# Designing a minibinder for a PqqD family chaperone

The target is a lasso peptide biosynthesis PqqD family chaperone from Streptomyces.

Target sequence: MTPLMAEQVSVVETEYGMVLLDERTGEYWQLTPSASTIVARLRDGGGVEEAVVALTRAFDVNEETARRDTLALVERLVQLQVMTR

Starting binder sequence: MNKSFKEILEEAAKEEGLSPAEIFLKGLVPYAREKGMLIKEIFSMSEEKVREMLKKDFGLSEEDIDFLIENFFFPELKR

The predicted pose of the binder on its target:
């Protein structure tokens, strides 16, 4: 099951980084470079595995750590109602 | 000639403990809501329409508009 960005959430990519914006509440969250990599892959329709591969290629991190970090971010974003399962 | 919009934005970000992108959105979100627009709709506008909006509704100079176009609305143009 591939997690999806919630319909009301806009992804704003800038030269200063990626920000998630909830259009309904006006709340926004600046993402770290690693979180941005994860969201970019999930936003494009990729799954958790594609995000894991992207992390291991962009950062000096092993697959186990990348998977754990990806799943933790997804869980947090779902709790914030920024993503849905 | 006063500080550029870039310098003002980066200084405000430092003073408030936010990223420049967060300061940018802090200004853009209320404008969008007053106009009845979503942020995603503004970011889907053509460069020409974005420039017109920035000039007409925000009174920005061409230099400051160029900065916003290249760094926030169409960052792919810098690469």
């Amino acid at each position: 099951m591939t997690p999806l960005m919630a319909e009301q959430v806009s992804v704003v990519e800038t030269e200063y980084g990626m920000v998630l914006l909830d259009e309904r509440t006006g709340e926004y969250w600046q993402l770290t470079p690693s979180a941005s990599t994860i969201v970019a892959r999930l936003r494009d329709g990729g799954g958790v595995e594609e995000a894991v591969v992207a992390l291991t290629r962009a950062f000096d991190v092993n697959e186990e750590t990348a998977r754990r970090d990806t799943l933790a971010l997804v869980e947090r974003l779902v709790q914030l109602q920024v993503m849905t399962r | 000639m006063n500080k550029s919009f870039k310098e003002i934005l980066e200084e405000a970000a430092k003073e408030e403990g936010l990223s420049p992108a967060e300061i940018f959105l802090k200004g853009l979100v209320p404008y969008a809501r007053e106009k009845g627009m979503l942020i995603k709709e503004i970011f889907s506008m053509s460069e020409e329409k974005v420039r017109e909006m920035l000039k007409k509704d925000f009174g920005l100079s061409e230099e400051d508009i160029d900065f916003l176009i290249e760094n926030f609305f169409f960052p792919e143009l810098k690469r």

All structures and outcomes here are computational predictions, assessed at the binding interface rather than measured.

## 1. What does F72H do in the binder's fifth helix?

The variant ranks far lower than the starting design. Binder F72 rests against T14 and Y16 in a target loop, and with histidine there the binder can no longer be placed with confidence. The smaller, more polar ring probably covers this patch less well. The starting design is kept.

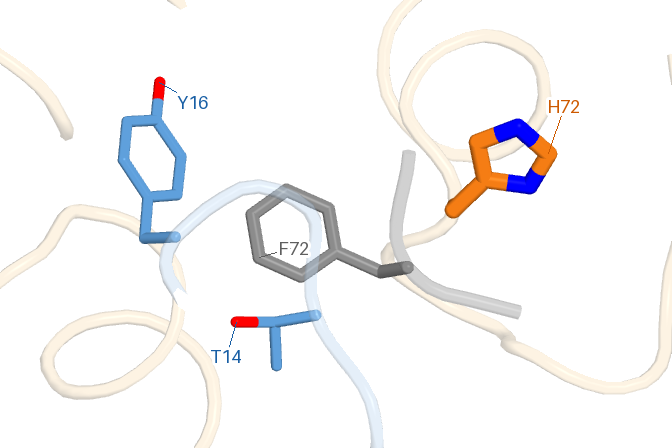
Binder substitution F72H, with the old side chain in gray, the new one in orange, and target T14 and Y16 in blue. Each close-up shows one of several predicted models, with close polar atoms joined by dashes; the text counts only contacts that most of the models share.

## 2. How does L25F, in the second helix, fare?

Predicted affinity increases. Binder L25 touches only target V19, whereas phenylalanine reaches across V12, V19, L21 and Y28 on the target's strands. A broad aromatic ring seems well suited to this largely hydrophobic surface.

Nearby, binder V29 shifts from target L21 to Y28. Binder E10 loses its hydrogen bond to target Y16, and binder S19 its packing against target Q30. L25F is carried forward in the best design so far.

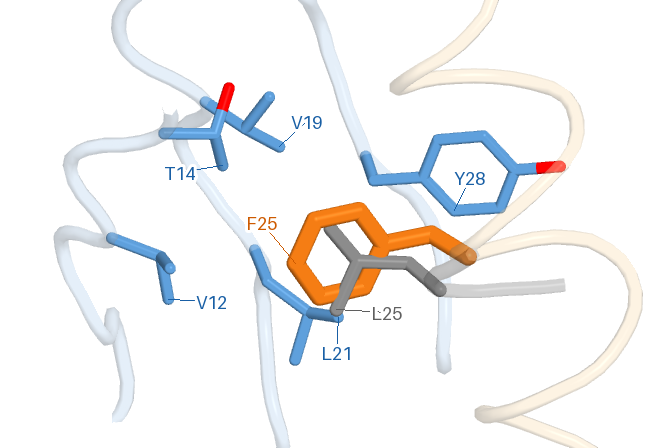
Binder substitution L25F beside target V12, T14, V19, L21 and Y28.

## 3. What happens with V29I+R33I, further along that helix?

The pair ranks far lower than the best design so far and is dropped. Binder V29 lies against target G26 and Y28, while binder R33 hydrogen-bonds to the backbone of target E23, R24 and T25. The variant has no reliably predicted binding position. An isoleucine side chain cannot make those bonds and might crowd position 29, but the effects cannot be separated.

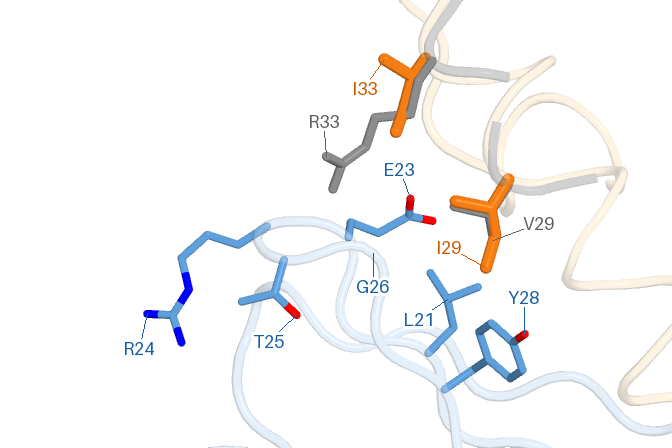
V29I+R33I laid onto the earlier design's pose, with target L21, E23, R24, T25, G26 and Y28.

## 4. What does L38H do in the loop before the third helix?

Predicted affinity decreases sharply. Binder L38 leans on target E23, and with histidine the arrangement of the complex becomes uncertain. Leucine may fit against the nonpolar stem of the glutamate in a way that a flat, polar ring cannot. Leucine stays.

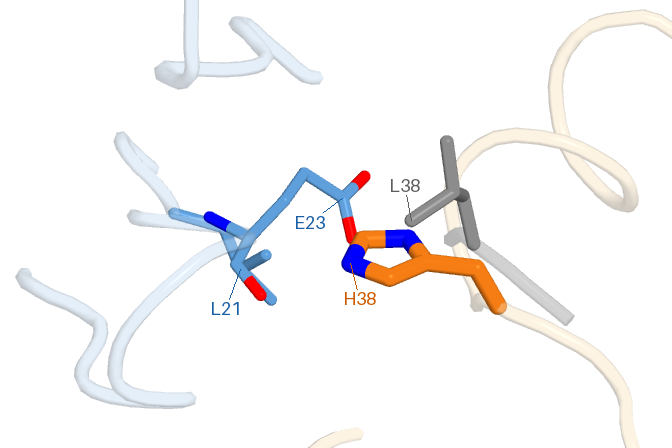
L38H overlaid on the earlier design's pose, near target L21 and E23.

## 5. How does the design respond to P20K in the second helix?

It ranks far lower, so proline is retained. Binder P20 sits against target Y16, whereas the lysine variant finds no dependable placement. Proline's compact ring often pairs well with aromatic side chains and suits the start of a helix. A long, charged lysine plausibly gives up both advantages.

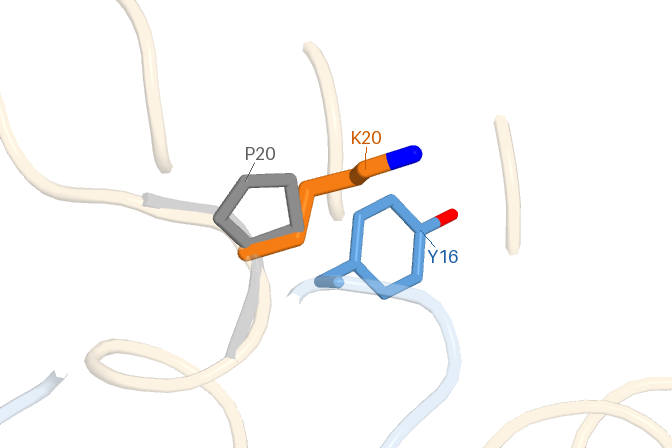
P20K laid onto the earlier design's pose, beside target Y16.

## 6. What comes of K6F in the first helix?

A large decrease in predicted affinity follows. Neither lysine nor phenylalanine at this position makes steady contact with the target. Elsewhere, binder N71 gains packing against target Y16, and binder E22 loses its packing against target Y28. These shifts do not readily explain so large an effect. K6 is kept.

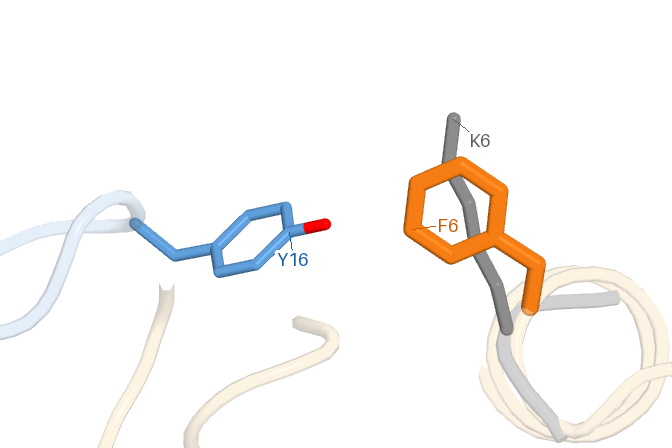
Binder substitution K6F, shown with target Y16.

## 7. What about R33L+F72H, in the second and fifth helices?

This combination ranks far lower, and neither substitution is kept. Binder R33 bonds to the backbone of target E23 to T25, and binder F72 covers target T14 and Y16. With both replaced, no trustworthy complex emerges. F72H alone has a similar effect on the starting design, so it may be enough here, leaving the role of R33L unknown.

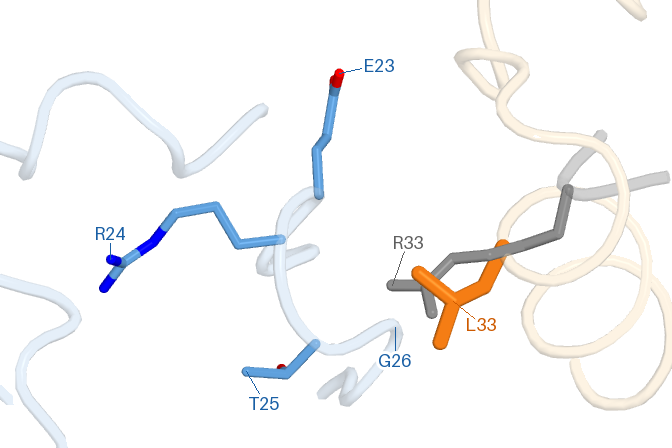
The binder's R33L substitution, with target E23, R24, T25 and G26.

## 8. What is the effect of F25H in the second helix?

Predicted affinity decreases greatly. Binder F25 spans target V12, V19, L21 and Y28, but histidine leaves the binding position unresolved. Since even leucine supports a defined complex, the site appears to need hydrophobic character more than it needs a ring. F25 remains.

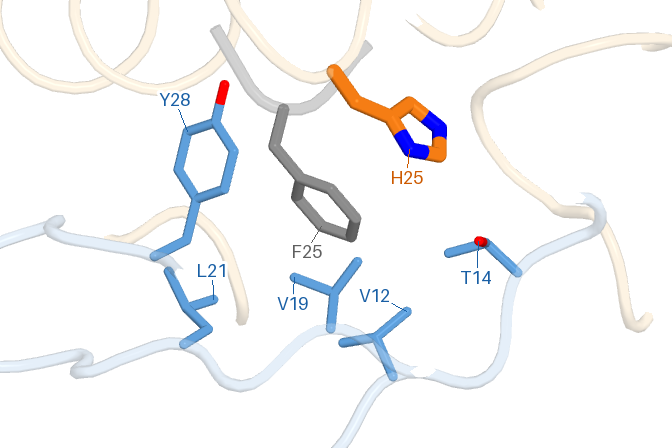
Binder substitution F25H among target V12, T14, V19, L21 and Y28.

## 9. How does the loop substitution L38V compare?

It ranks far lower than the best design so far and is set aside. Valine touches target E23 just as leucine does, but binder F25 loses contact with target L21, and binder V29 with target Y28. The shorter side chain may alter how the neighboring helix sits. Together with L38H, this suggests that leucine's shape matters as well as its nonpolar character.

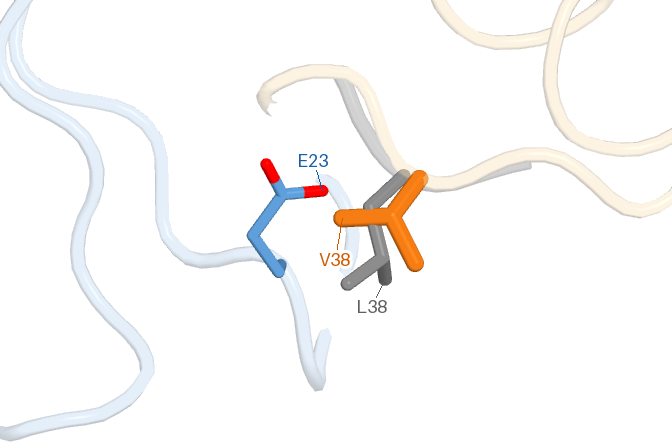
Binder substitution L38V next to target E23.

## 10. What does K40F do in the third helix?

It brings a steep decrease in predicted affinity. Binder K40 makes a backbone hydrogen bond to target E23, while the phenylalanine variant cannot be positioned reliably. That bond needs no particular side chain, so it does not explain the result. Losing a positive charge near the acidic E23 is one possible cause. Lysine stays.

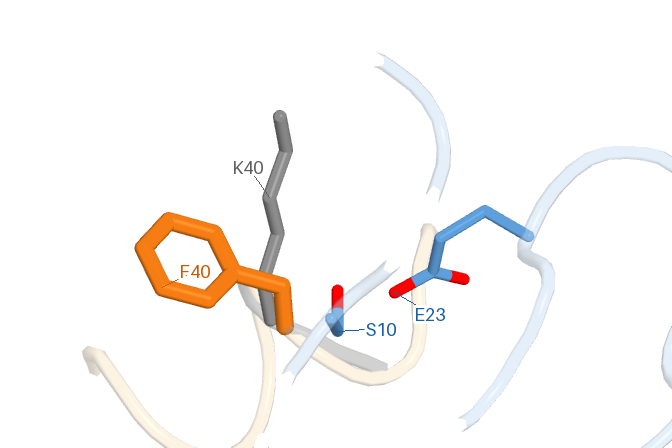
K40F superimposed on the earlier design's pose, with target S10 and E23.

## 11. How does K40H fare at the same position?

This variant also ranks far lower and is discarded. The backbone bond to target E23 survives, and binder E10 regains its bond to target Y16. However, binder F25 parts from target L21, binder V29 from target Y28, and binder R33 from the backbone of target E23. Neither ring tried here replaces lysine, perhaps because its charge or flexibility helps seat the binder.

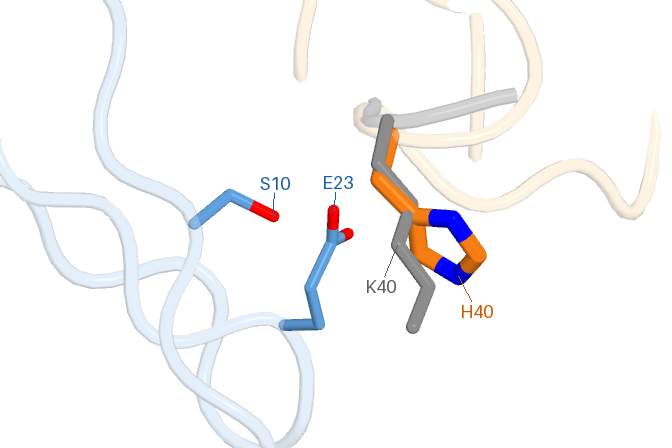
Binder substitution K40H near target S10 and E23.

## 12. What follows from K26R+N71Y, in the second and fifth helices?

The design ranks higher and becomes the best design so far, with both substitutions carried forward. Binder R26 keeps the backbone hydrogen bond that lysine makes to target Y28. Binder Y71 preserves asparagine's packing and backbone-to-backbone bond with target E15, and also reaches target Y16.

Binder E10 now bonds to and lies against target Y16, and binder S19 again packs against target Q30. Fuller enclosure of Y16 is a plausible reason for the gain, though this trial cannot credit either substitution alone.

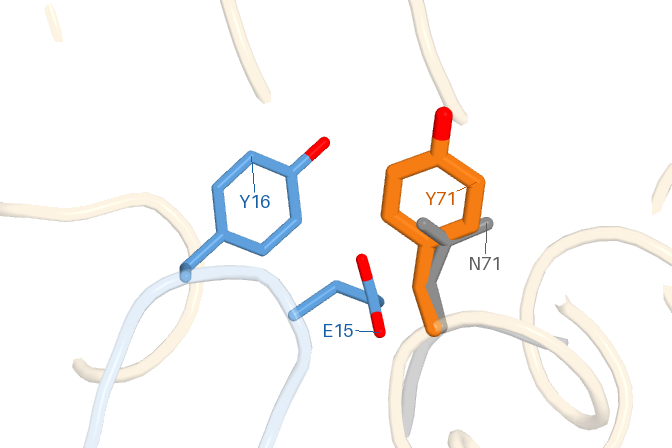
The binder's N71Y substitution, with target E15 and Y16.

## 13. What happens with R26L+P75N, in the second helix and the tail?

Predicted affinity decreases sharply, and the pair is not adopted. Binder R26 makes a backbone bond to target Y28, and binder P75 rests on target E15. After the change, the binding arrangement is in doubt. Either the lost charge at position 26 or a looser tail without proline could be responsible.

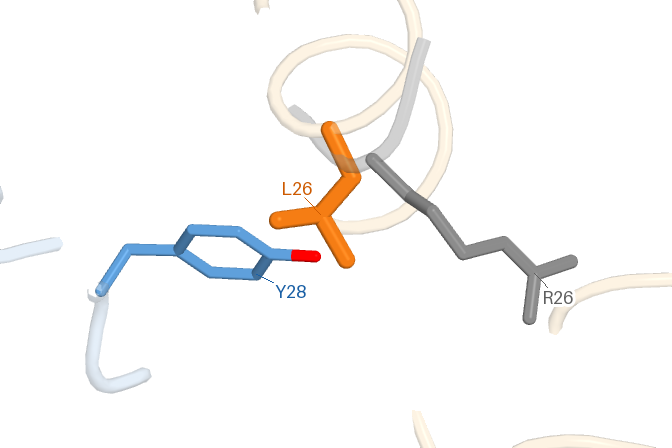
R26L in the variant laid onto the earlier design's pose, beside target Y28.

## 14. What does Y71H do in the fifth helix?

The result ranks far lower. Histidine maintains the backbone bond and packing with target E15 but no longer reaches target Y16. Binder E10 and F67 also stop packing against Y16, and binder R33 loses its bond to the backbone of target T25. Tyrosine's larger ring seems to complete the cluster around Y16 better than histidine or asparagine does. Y71 is retained.

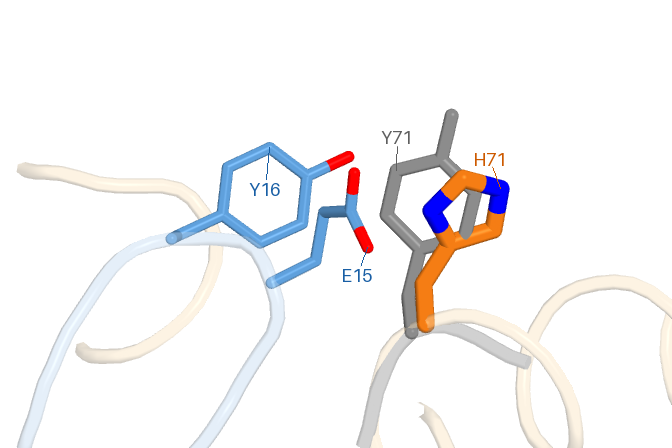
Binder substitution Y71H beside target E15 and Y16.

## 15. How does F25L+Y71N, a return to two starting residues, fare?

Predicted affinity decreases, so F25 and Y71 stay. Binder L25 touches target V19 and Y28 but misses V12 and L21, while binder N71 holds target E15 without reaching Y16. Binder E10 no longer packs against target Y16, and binder R26 and V29 lose their contacts with target Y28.

This variant differs from the start only by K26R. The result supports the value of the aromatic pair without dividing the credit between them.

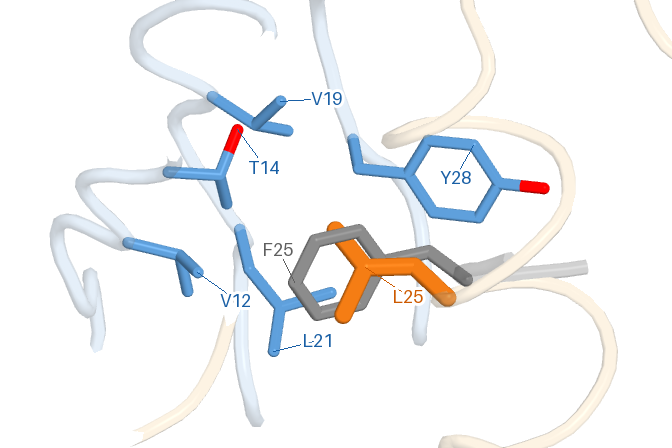
The binder's F25L substitution, with target V12, T14, V19, L21 and Y28.

## 16. What is the effect of I39H in the third helix?

The design ranks far lower. Binder I39 nestles against target L21 and E23 and makes a backbone hydrogen bond to E23, whereas histidine yields no convincing placement. A polar ring is probably a poor partner for the leucine at this edge of the target's hydrophobic surface. Isoleucine is kept.

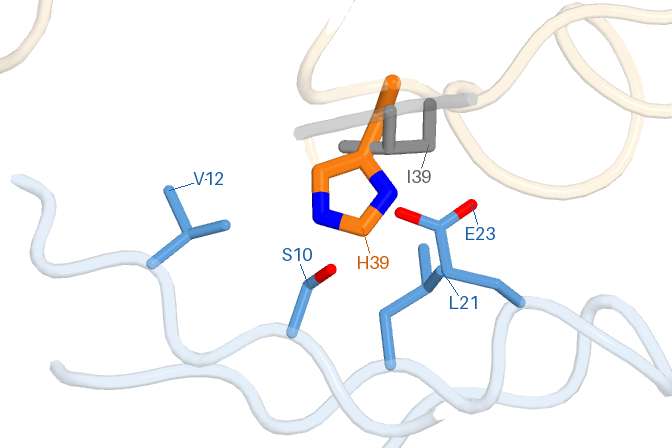
I39H overlaid on the earlier design's pose, with target S10, V12, L21 and E23.

## 17. What comes of P20Q in the second helix?

Predicted affinity decreases greatly, and proline remains. Glutamine touches target Y16 as proline does, and binder P75 gains contact with target T14. Yet binder E10 loses both its bond and its packing with target Y16, and binder S19 stops packing against target Q30. As with P20K, a flexible side chain may fail to preserve the local shape that proline sets.

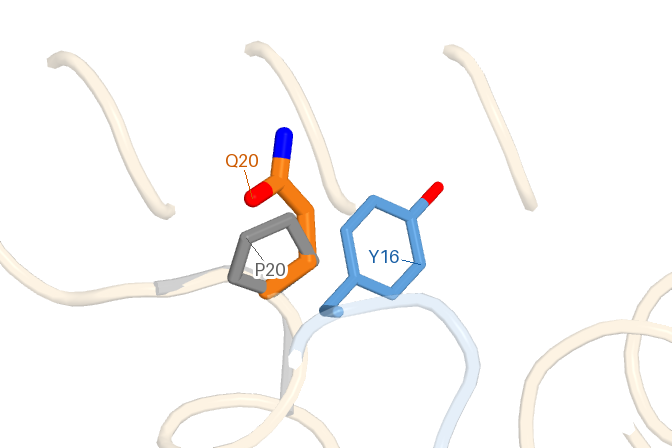
Binder substitution P20Q next to target Y16.

## Which design is best overall?

The best design carries L25F+K26R+N71Y. It ranks far higher than the starting design, and its interface is predicted with confidence.

Final binder sequence: MNKSFKEILEEAAKEEGLSPAEIFFRGLVPYAREKGMLIKEIFSMSEEKVREMLKKDFGLSEEDIDFLIEYFFFPELKR

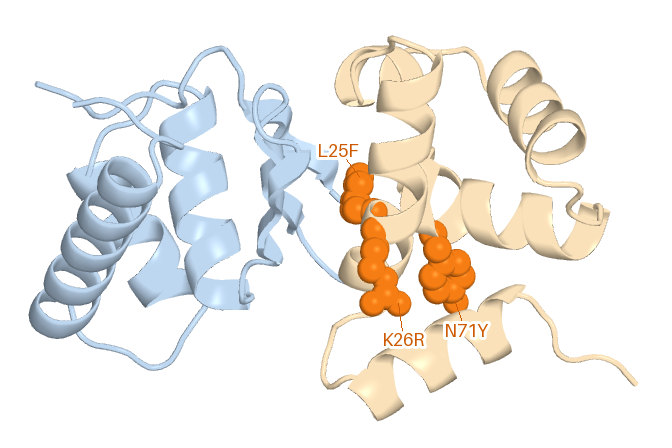
The whole final complex, with the target in pale blue, the binder in pale orange, and side chains that differ from the start as orange spheres.

## What does this target want from a binder?

The predictions favor broad hydrophobic cover of the target's strands at V12, V19, L21 and Y28. Phenylalanine at binder position 25 provides it best among the residues tried, flanked by binder V29, I39 and F43.

They also favor rings around the target loop from T14 to Y16. Binder P20, F67, Y71 and F72 gather around target Y16, and binder E10 adds a hydrogen bond. Position 20 does best with rigid proline, and positions 71 and 72 with large aromatic side chains.

At the target loop from E23 to T25, the preferred design keeps leucine at binder position 38, isoleucine at 39 and lysine at 40. Binder R33 supplies hydrogen bonds to the target backbone there, although it is never changed alone.

The predictions disfavor histidine at every position where it is tried, a shorter side chain at 38, a ring at 40, and flexible polar residues at 20. Keeping a residue's own contact is not enough, as L38V, K40H and P20Q show, and K6F warns that even a position with no steady target contact can strongly affect predicted affinity.